# Designing a minibinder for a NifU family Fe-S cluster assembly protein

A protein surface that mixes oily and charged groups poses a chemical problem: a binder must cover the hydrocarbon without stranding charges away from water. Here the target is a SUF system NifU family Fe-S cluster assembly protein from Chloroflexota, possibly a single domain of it, and the binder has 81 residues. All structures are computed, and every statement about binding is a prediction drawn from a modeled interface rather than a measurement.

Target sequence: MSSNSELQFDGIYDDLIMDHYRNPRNRNPISKPHIEHSDWNPFCGDEVSVTIGINKYDRISGICVVAEGCSILQASASIMSVLLSDQKIADVLAFFEDFKYMMDTSCLSSSTEVSPEIAALRTIRKYPVRVKCVMLPWVTIRDAVKSYLS

Starting binder: QKSLEEYREAFEELYDELLEYFEEKEYEAEVELEWIDDNTLIIRFPDDIGPEAFYFKTLKMGVNFLKWLLDDDYNFNYELN

Backbone model:
């Protein structure tokens, strides 16, 4: 039984989403990052910034996204940072495309299993405005990695 | 570089487009628009999980927000002319 009964009364958000909002992972910008990037934040006009560390195996050692925004945006950034940790930097763009496809409300795929984190974020698909909040950290990462590999 | 009038026209066109987009997504509640003055507004998104409301201090911010909401490919460039 979930210990987070307040969420079930008020909420639309999976327990995993609420955990990442309340206990965000990777909150501090990476010191001496291999990738540093900023985009414009459409929700408030401030910046969305990202720092990425890359280890000796060309894998992501850490990601931090800093943005102002709603609880679902913050949870999405935290979830993404966990999911992309230890992924090869070269695989990030393909990972983004798969994630974007799975968040599309018109697409239901049964061909691949998804992590509990992705399954939690997919519950947001029926709320178009909230989907855009979810996507902002992911789009920022795509832009950062695209720029780095170019 | 865009005038207030140019942003107003862009906003109104995008707002109409958003209403059509919400119909396609089966978003049954209407979006609610409240003008505070010529340049400041609130947009509310009633849905079955609770209202979302966004405050925009400028029409430019509102226009960019609507563009973001309508961008399913996430190839939007927010640079201003």
């Amino acid at each position: 039984m979930s210990s987070n009964s307040e969420l079930q009364f008020d909420g639309i958000y999976d327990d995993l989403i609420m955990d990442h909002y309340r206990n965000p992972r990777n909150r501090n910008p990476i010191s001496k990052p291999h990738i540093e990037h900023s985009d414009w934040n459409p929700f408030c006009g401030d910046e969305v910034s990202v720092t990425i560390g890359i280890n000796k195996y060309d894998r992501i050692s850490g990601i931090c996204v800093v943005a102002e925004g709603c609880s679902i945006l913050q949870a999405s950034a935290s979830i993404m940072s966990v999911l992309l940790s230890d992924q090869k930097i070269a695989d990030v763009l393909a990972f983004f495309e798969d994630f974007k496809y799975m968040m599309d409300t018109s697409c239901l795929s049964s061909s691949t299993e998804v992590s509990p984190e992705i399954a939690a974020l997919r519950t947001i698909r029926k709320y178009p405005v909230r989907v855009k909040c979810v996507m902002l950290p992911w789009v920022t990462i795509r832009d950062a990695v695209k720029s780095y590999l170019s | 570089q865009k005038s207030l009038e140019e942003y107003r026209e862009a906003f109104e066109e995008l707002y109409d487009e958003l209403l059509e987009y919400f119909e396609e997504k089966e978003y049954e509640a209407e979006v609610e628009l409240e003008w505070i003055d010529d340049n400041t507004l609130i947009i509310r998104f009633p849905d079955d999980i609770g209202p979302e409301a966004f405050y925009f201090k400028t029409l430019k911010m509102g226009v960019n927000f609507l563009k973001w909401l309508l961008d399913d490919d996430y190839n939007f460039n927010y640079e201003l002319n």

Each candidate carries one binder mutation and is compared with the reference, the best design so far.

## L69D

Leu69, in the binder's second helix, rests against target Val129 and Lys132. Following L69D, the binder is predicted to bind far more weakly. The model cannot place it reliably, probably because a carboxylate is a poor partner for valine, even with a lysine nearby.

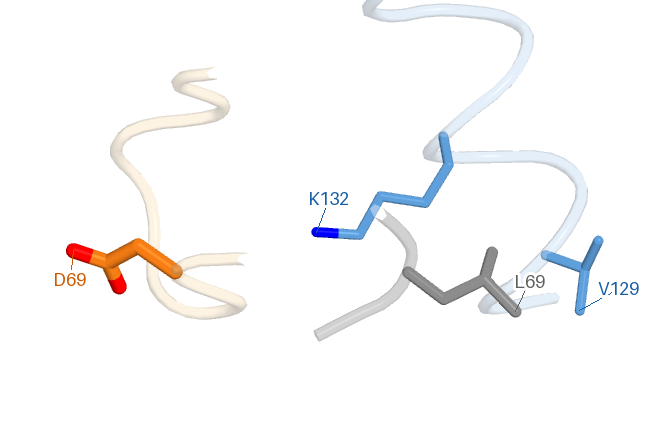
L69D overlaid on the earlier pose, with the old side chain gray, the new one orange, and target Val129 and Lys132 blue. In every panel, a dashed line is a polar contact in that particular model; the text goes by what most predictions agree on, which may be fewer bonds.

## Y74I

Binder loop residue Tyr74 touches target Lys100, Lys132, Met135 and Val139, hydrogen bonding to Lys132 and, through backbone, to Arg142. Predicted affinity following Y74I turns out much lower. The pose shifts, and isoleucine keeps only Lys100 and Met135. It apparently cannot replace the broad ring and its hydroxyl.

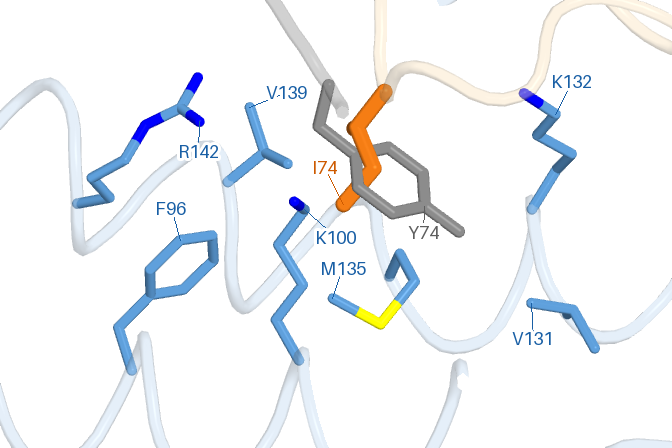
Y74I among target residues including Lys100, Lys132, Met135, Val139 and Arg142.

## D72N

Asp72, in the same loop, forms a salt bridge with target Lys132. When D72N is introduced into the reference, modeled binding is greatly weakened. No dependable pose emerges. Asparagine is similar in size but neutral, which suggests that the charge matters.

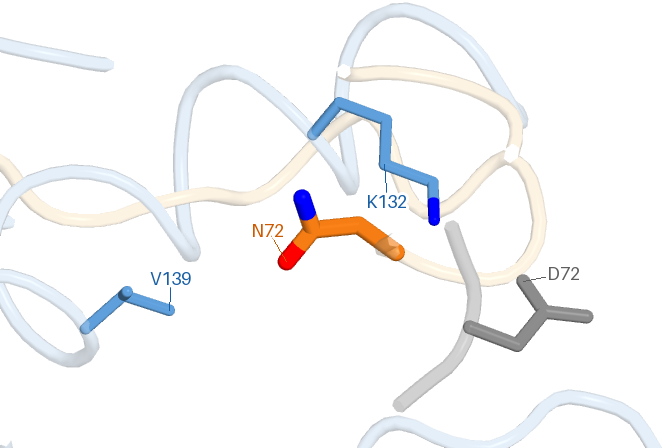
D72N overlaid on the earlier pose, with target Lys132 and Val139.

## F54V

Phe54, on the binder's third strand, contacts target Phe43 and Val129. After F54V, the binder is predicted to bind more loosely. Valine, presumably too short, makes no lasting target contact. The pose shifts, bringing binder Lys25 to target Asp104 and Thr105 while binder Trp68 leaves target Pro42, Leu136 and Val139.

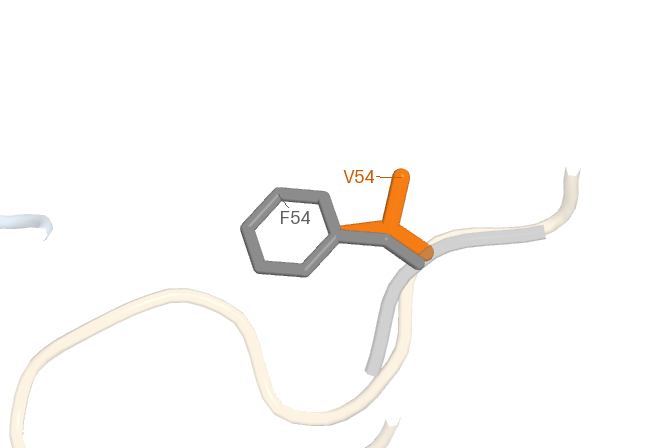
F54V, with the old binder overlaid on the new pose and no target residue close enough to draw.

## K25H

Lys25, in the first helix, has no persistent target contact in the reference. Following K25H, the binder is expected to bind about as strongly as before. Histidine is equally unengaged, and small contact gains elsewhere bring no clear benefit, so the mutation is not kept.

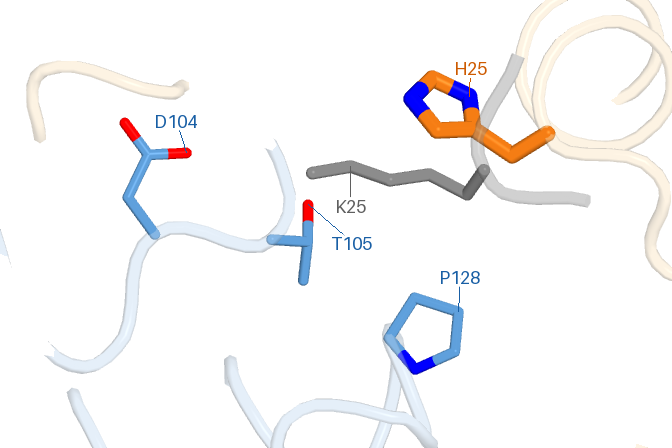
K25H with target Asp104, Thr105 and Pro128.

## F45Y

Phe45, on the second strand, lies against target Val129. Computed affinity following F45Y is essentially unchanged. In a shifted pose, tyrosine meets target Tyr127 and Pro128 instead. Gains and losses across the interface seem to cancel, and the reference stays.

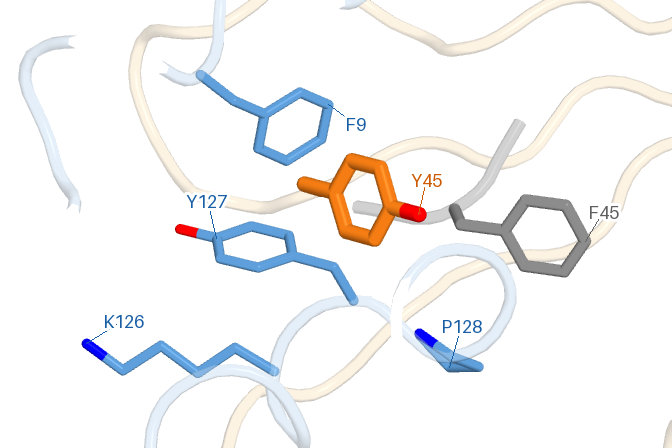
F45Y, with the old binder overlaid on the new pose, near target Lys126, Tyr127 and Pro128.

## P51E

Pro51, on the third strand, makes no sustained contact with the target. When P51E is introduced, predicted binding improves, and this candidate becomes the reference. The glutamate only grazes target Arg130, though its negative charge may suit this basic region.

The pose also shifts. Binder Lys25 gains a salt bridge to target Asp104 and a backbone hydrogen bond to Thr105, binder Tyr27 reaches target Lys126, and binder Trp68 leaves target Pro42, Leu136 and Val139. The same rearrangement accompanies F54V, so it cannot by itself explain the gain.

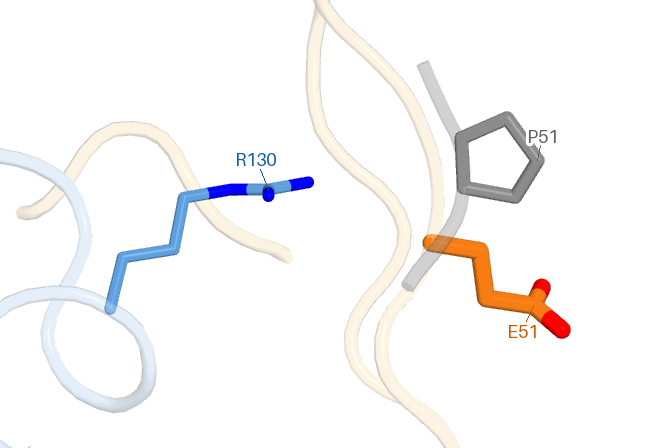
P51E with target Arg130.

## L69E

Binder Leu69 still touches target Val129 and Lys132. After L69E, the binder is expected to bind far more loosely. As with aspartate, the model finds no trustworthy pose. Extra length does not rescue a carboxylate, pointing to a need for nonpolar contact here.

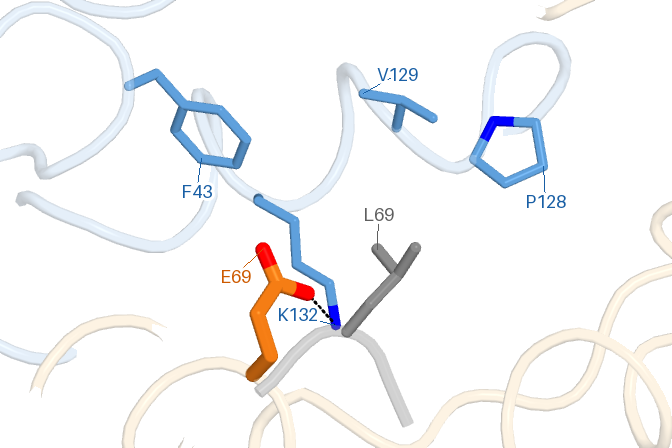
L69E with target Phe43, Pro128, Val129 and Lys132.

## F65L

Phe65, in the second helix, sits against target Phe43. Following F65L, the binder is predicted to bind more strongly, and the mutation joins P51E in the reference. Leucine keeps the Phe43 contact, while binder Tyr74 loses target Val139. The smaller side chain may fit more comfortably, but the contacts do not explain the improvement.

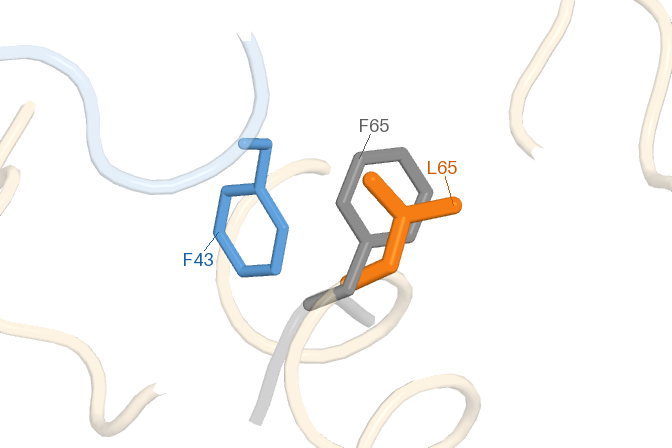
F65L with target Phe43.

## D72L

In the current pose, binder Asp72 only brushes target Lys100. Modeled affinity following D72L turns out much lower. Leucine makes glancing contact with target Lys100 and Asp104, and binder Lys25 and Tyr27 lose their hold on target Thr105. Both neutral replacements fare badly, suggesting that negative charge near the target's lysines helps even without a steady salt bridge.

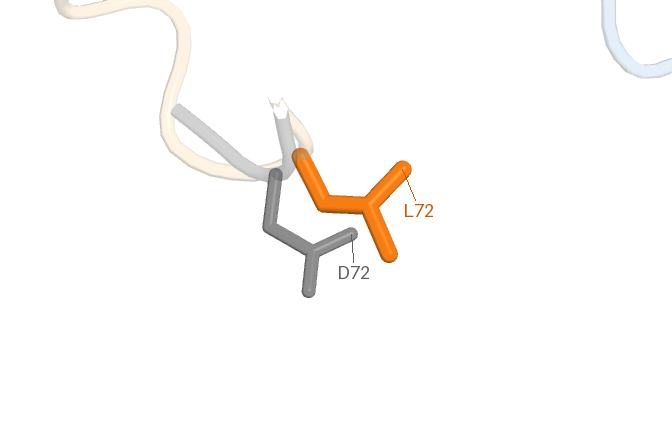
D72L, with no target residue close enough to draw.

## L33V

Leu33, on the first strand, has no regular contact with the target. When L33V is introduced, predicted binding is left essentially unchanged. Valine also stays clear of the interface, and the reference keeps leucine.

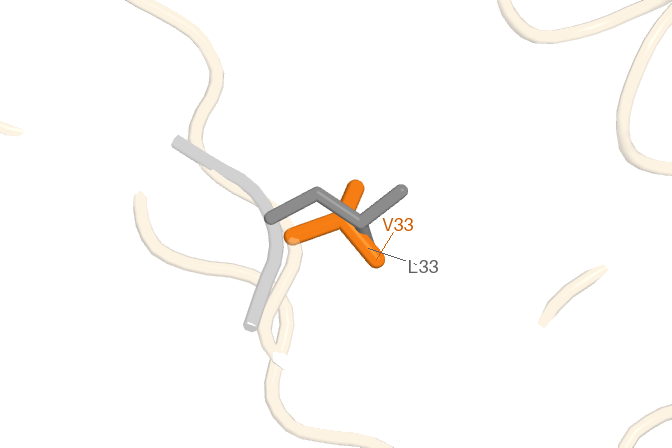
L33V, with no target residue near enough to appear.

## Y27V

Binder loop residue Tyr27 spans target Thr105, Lys126 and Pro128. After Y27V, the binder is predicted to bind much more loosely. Valine reaches only Pro128. Despite new hydrogen bonds elsewhere, binder Lys25 loses its salt bridge to target Asp104, and binder Glu28 its backbone hydrogen bond to target Lys126. The ring seems to brace its neighbors.

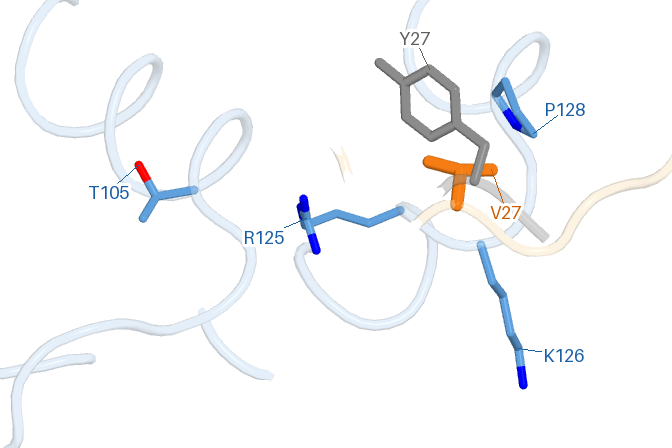
Y27V with target Thr105, Arg125, Lys126 and Pro128.

## Y27I

Binder Tyr27, lying across target Thr105, Lys126 and Pro128, now becomes isoleucine. Following Y27I, the binder is expected to bind far more weakly. The contacts change just as with valine. An extra carbon is evidently no substitute for tyrosine's reach, flat face or hydroxyl, although these candidates cannot separate those features.

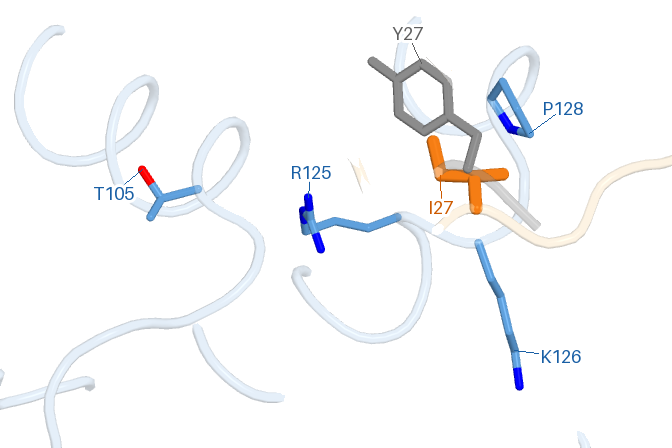
Y27I with target Thr105, Arg125, Lys126 and Pro128.

## N64Y

Asn64, in the second helix, touches target Phe43. Predicted affinity following N64Y turns out lower. Tyrosine keeps that contact, but binder Phe76 moves to Phe43 from target Asn41, Lys132 and Leu136. The added bulk may disturb nearby packing more than new contacts from binder Tyr74 can repay.

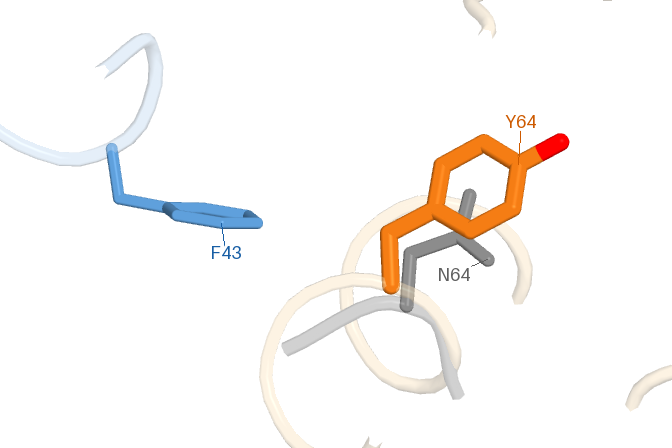
N64Y with target Phe43.

## D47T

Binder loop residue Asp47 contacts target Tyr127 and forms a salt bridge with Arg130. When D47T is introduced, computed binding is weakened. Threonine touches Arg130 but cannot pair with its charge. Binder Asp48 loses its hydrogen bond to Tyr127, and binder Ile49 and Glu52 lose packing against Arg130, so the aspartate probably organizes this cluster.

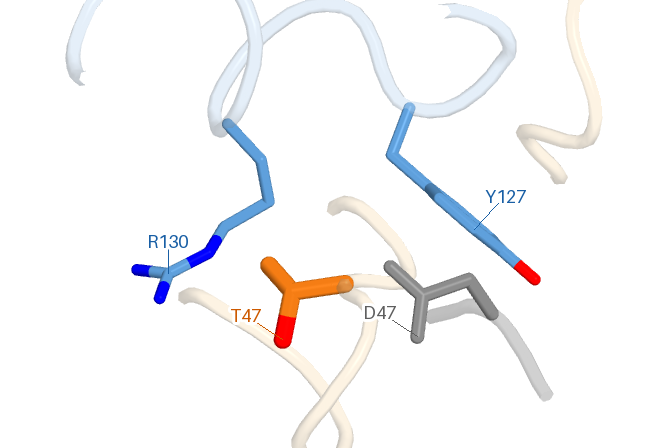
D47T, with the old binder overlaid on the new pose, near target Tyr127 and Arg130.

## Y78F

Tyr78, in the binder's terminal loop, leans on target Phe43. After Y78F, the binder is expected to bind more loosely. Phenylalanine only skims Phe43. The hydroxyl may help position the ring, although no hydrogen bond from it to the target is seen.

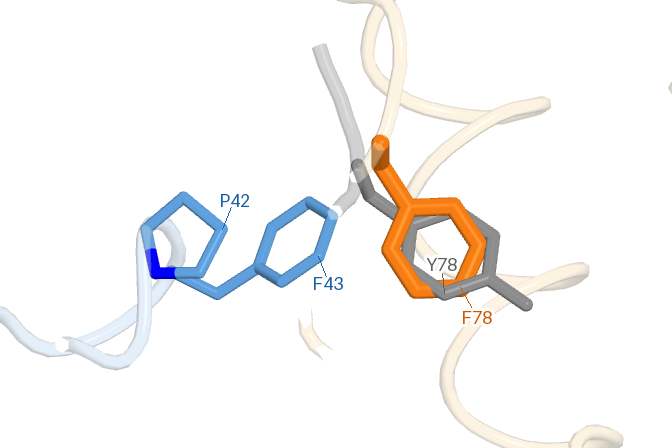
Y78F with target Pro42 and Phe43.

## A29P

Binder loop residue Ala29 touches target Pro128. Following A29P, the binder is predicted to bind more weakly. Proline loses that contact and, despite gains elsewhere, binder Tyr27 leaves target Thr105 and Lys126. Proline's restricted backbone plausibly reshapes the loop.

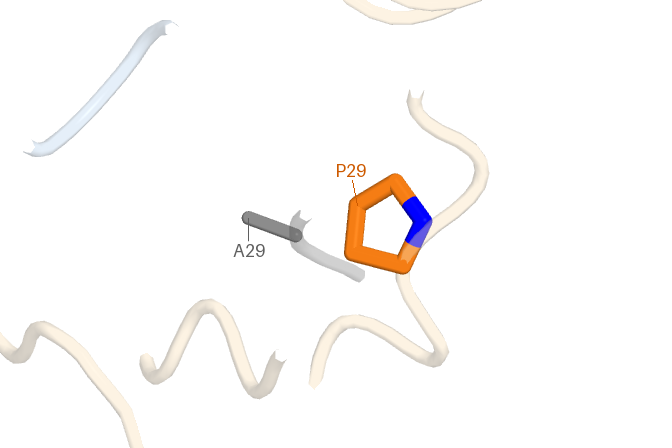
A29P, with the old binder overlaid on the new pose and no target residue close enough to draw.

## E28S

Glu28, in the same loop, engages target Lys126 through packing, a salt bridge and a hydrogen bond between backbones. Modeled affinity following E28S turns out about the same. Serine gives up the salt bridge but keeps the other interactions and adds target Tyr127, suggesting that the backbone matters more than the charge. The reference stays.

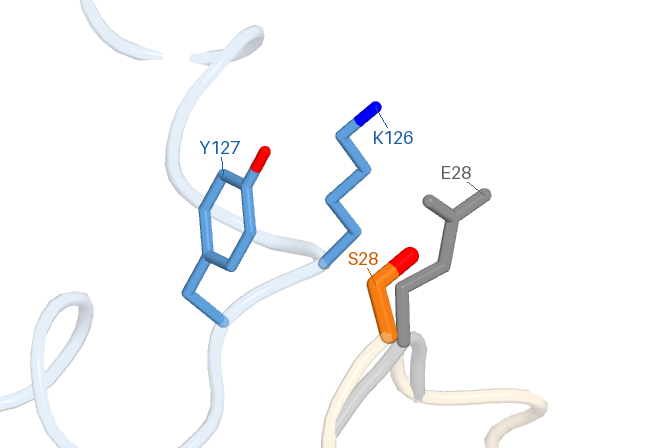
E28S with target Lys126 and Tyr127.

## The final design

The best design carries P51E and F65L. It has a confidently modeled interface and is predicted to bind far better than the starting binder.

Final binder: QKSLEEYREAFEELYDELLEYFEEKEYEAEVELEWIDDNTLIIRFPDDIGEEAFYFKTLKMGVNLLKWLLDDDYNFNYELN

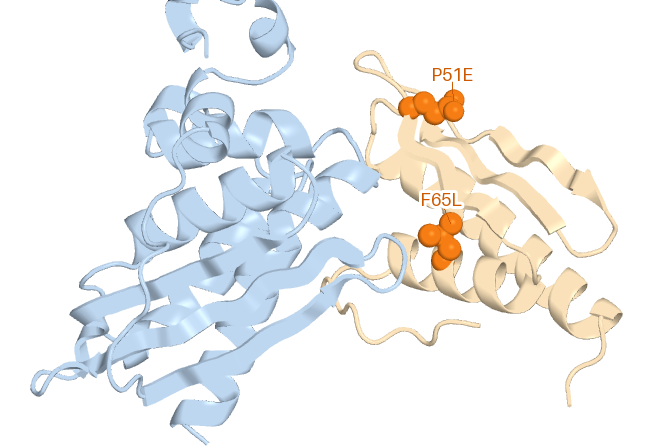
The final complex, with the target pale blue, the binder pale orange and the side chains that differ from the start as orange spheres.

## What this target wants from a binder

The predictions favor a nonpolar center over target Phe43 and Val129, with binder Phe54, Leu65 and Leu69 covering it. More bulk is not always useful: leucine is preferred to phenylalanine at 65, and asparagine to tyrosine at 64.

Around that center, they favor binder tyrosines: Tyr27 across target Thr105, Lys126 and Pro128, Tyr74 against target Lys100, Lys132 and Met135, and Tyr78 beside target Phe43. They also favor acidic side chains near the target's basic residues, with binder Asp47 and Glu51 toward Arg130 and Asp72 near the lysines. Binder Trp68 and Phe76 make broad contacts too, but remain untested.

The changes to avoid, by these predictions, are a carboxylate at binder position 69, a neutral replacement at 47 or 72, a small branched side chain at 27, 54 or 74, loss of the hydroxyl at 78, and proline at 29.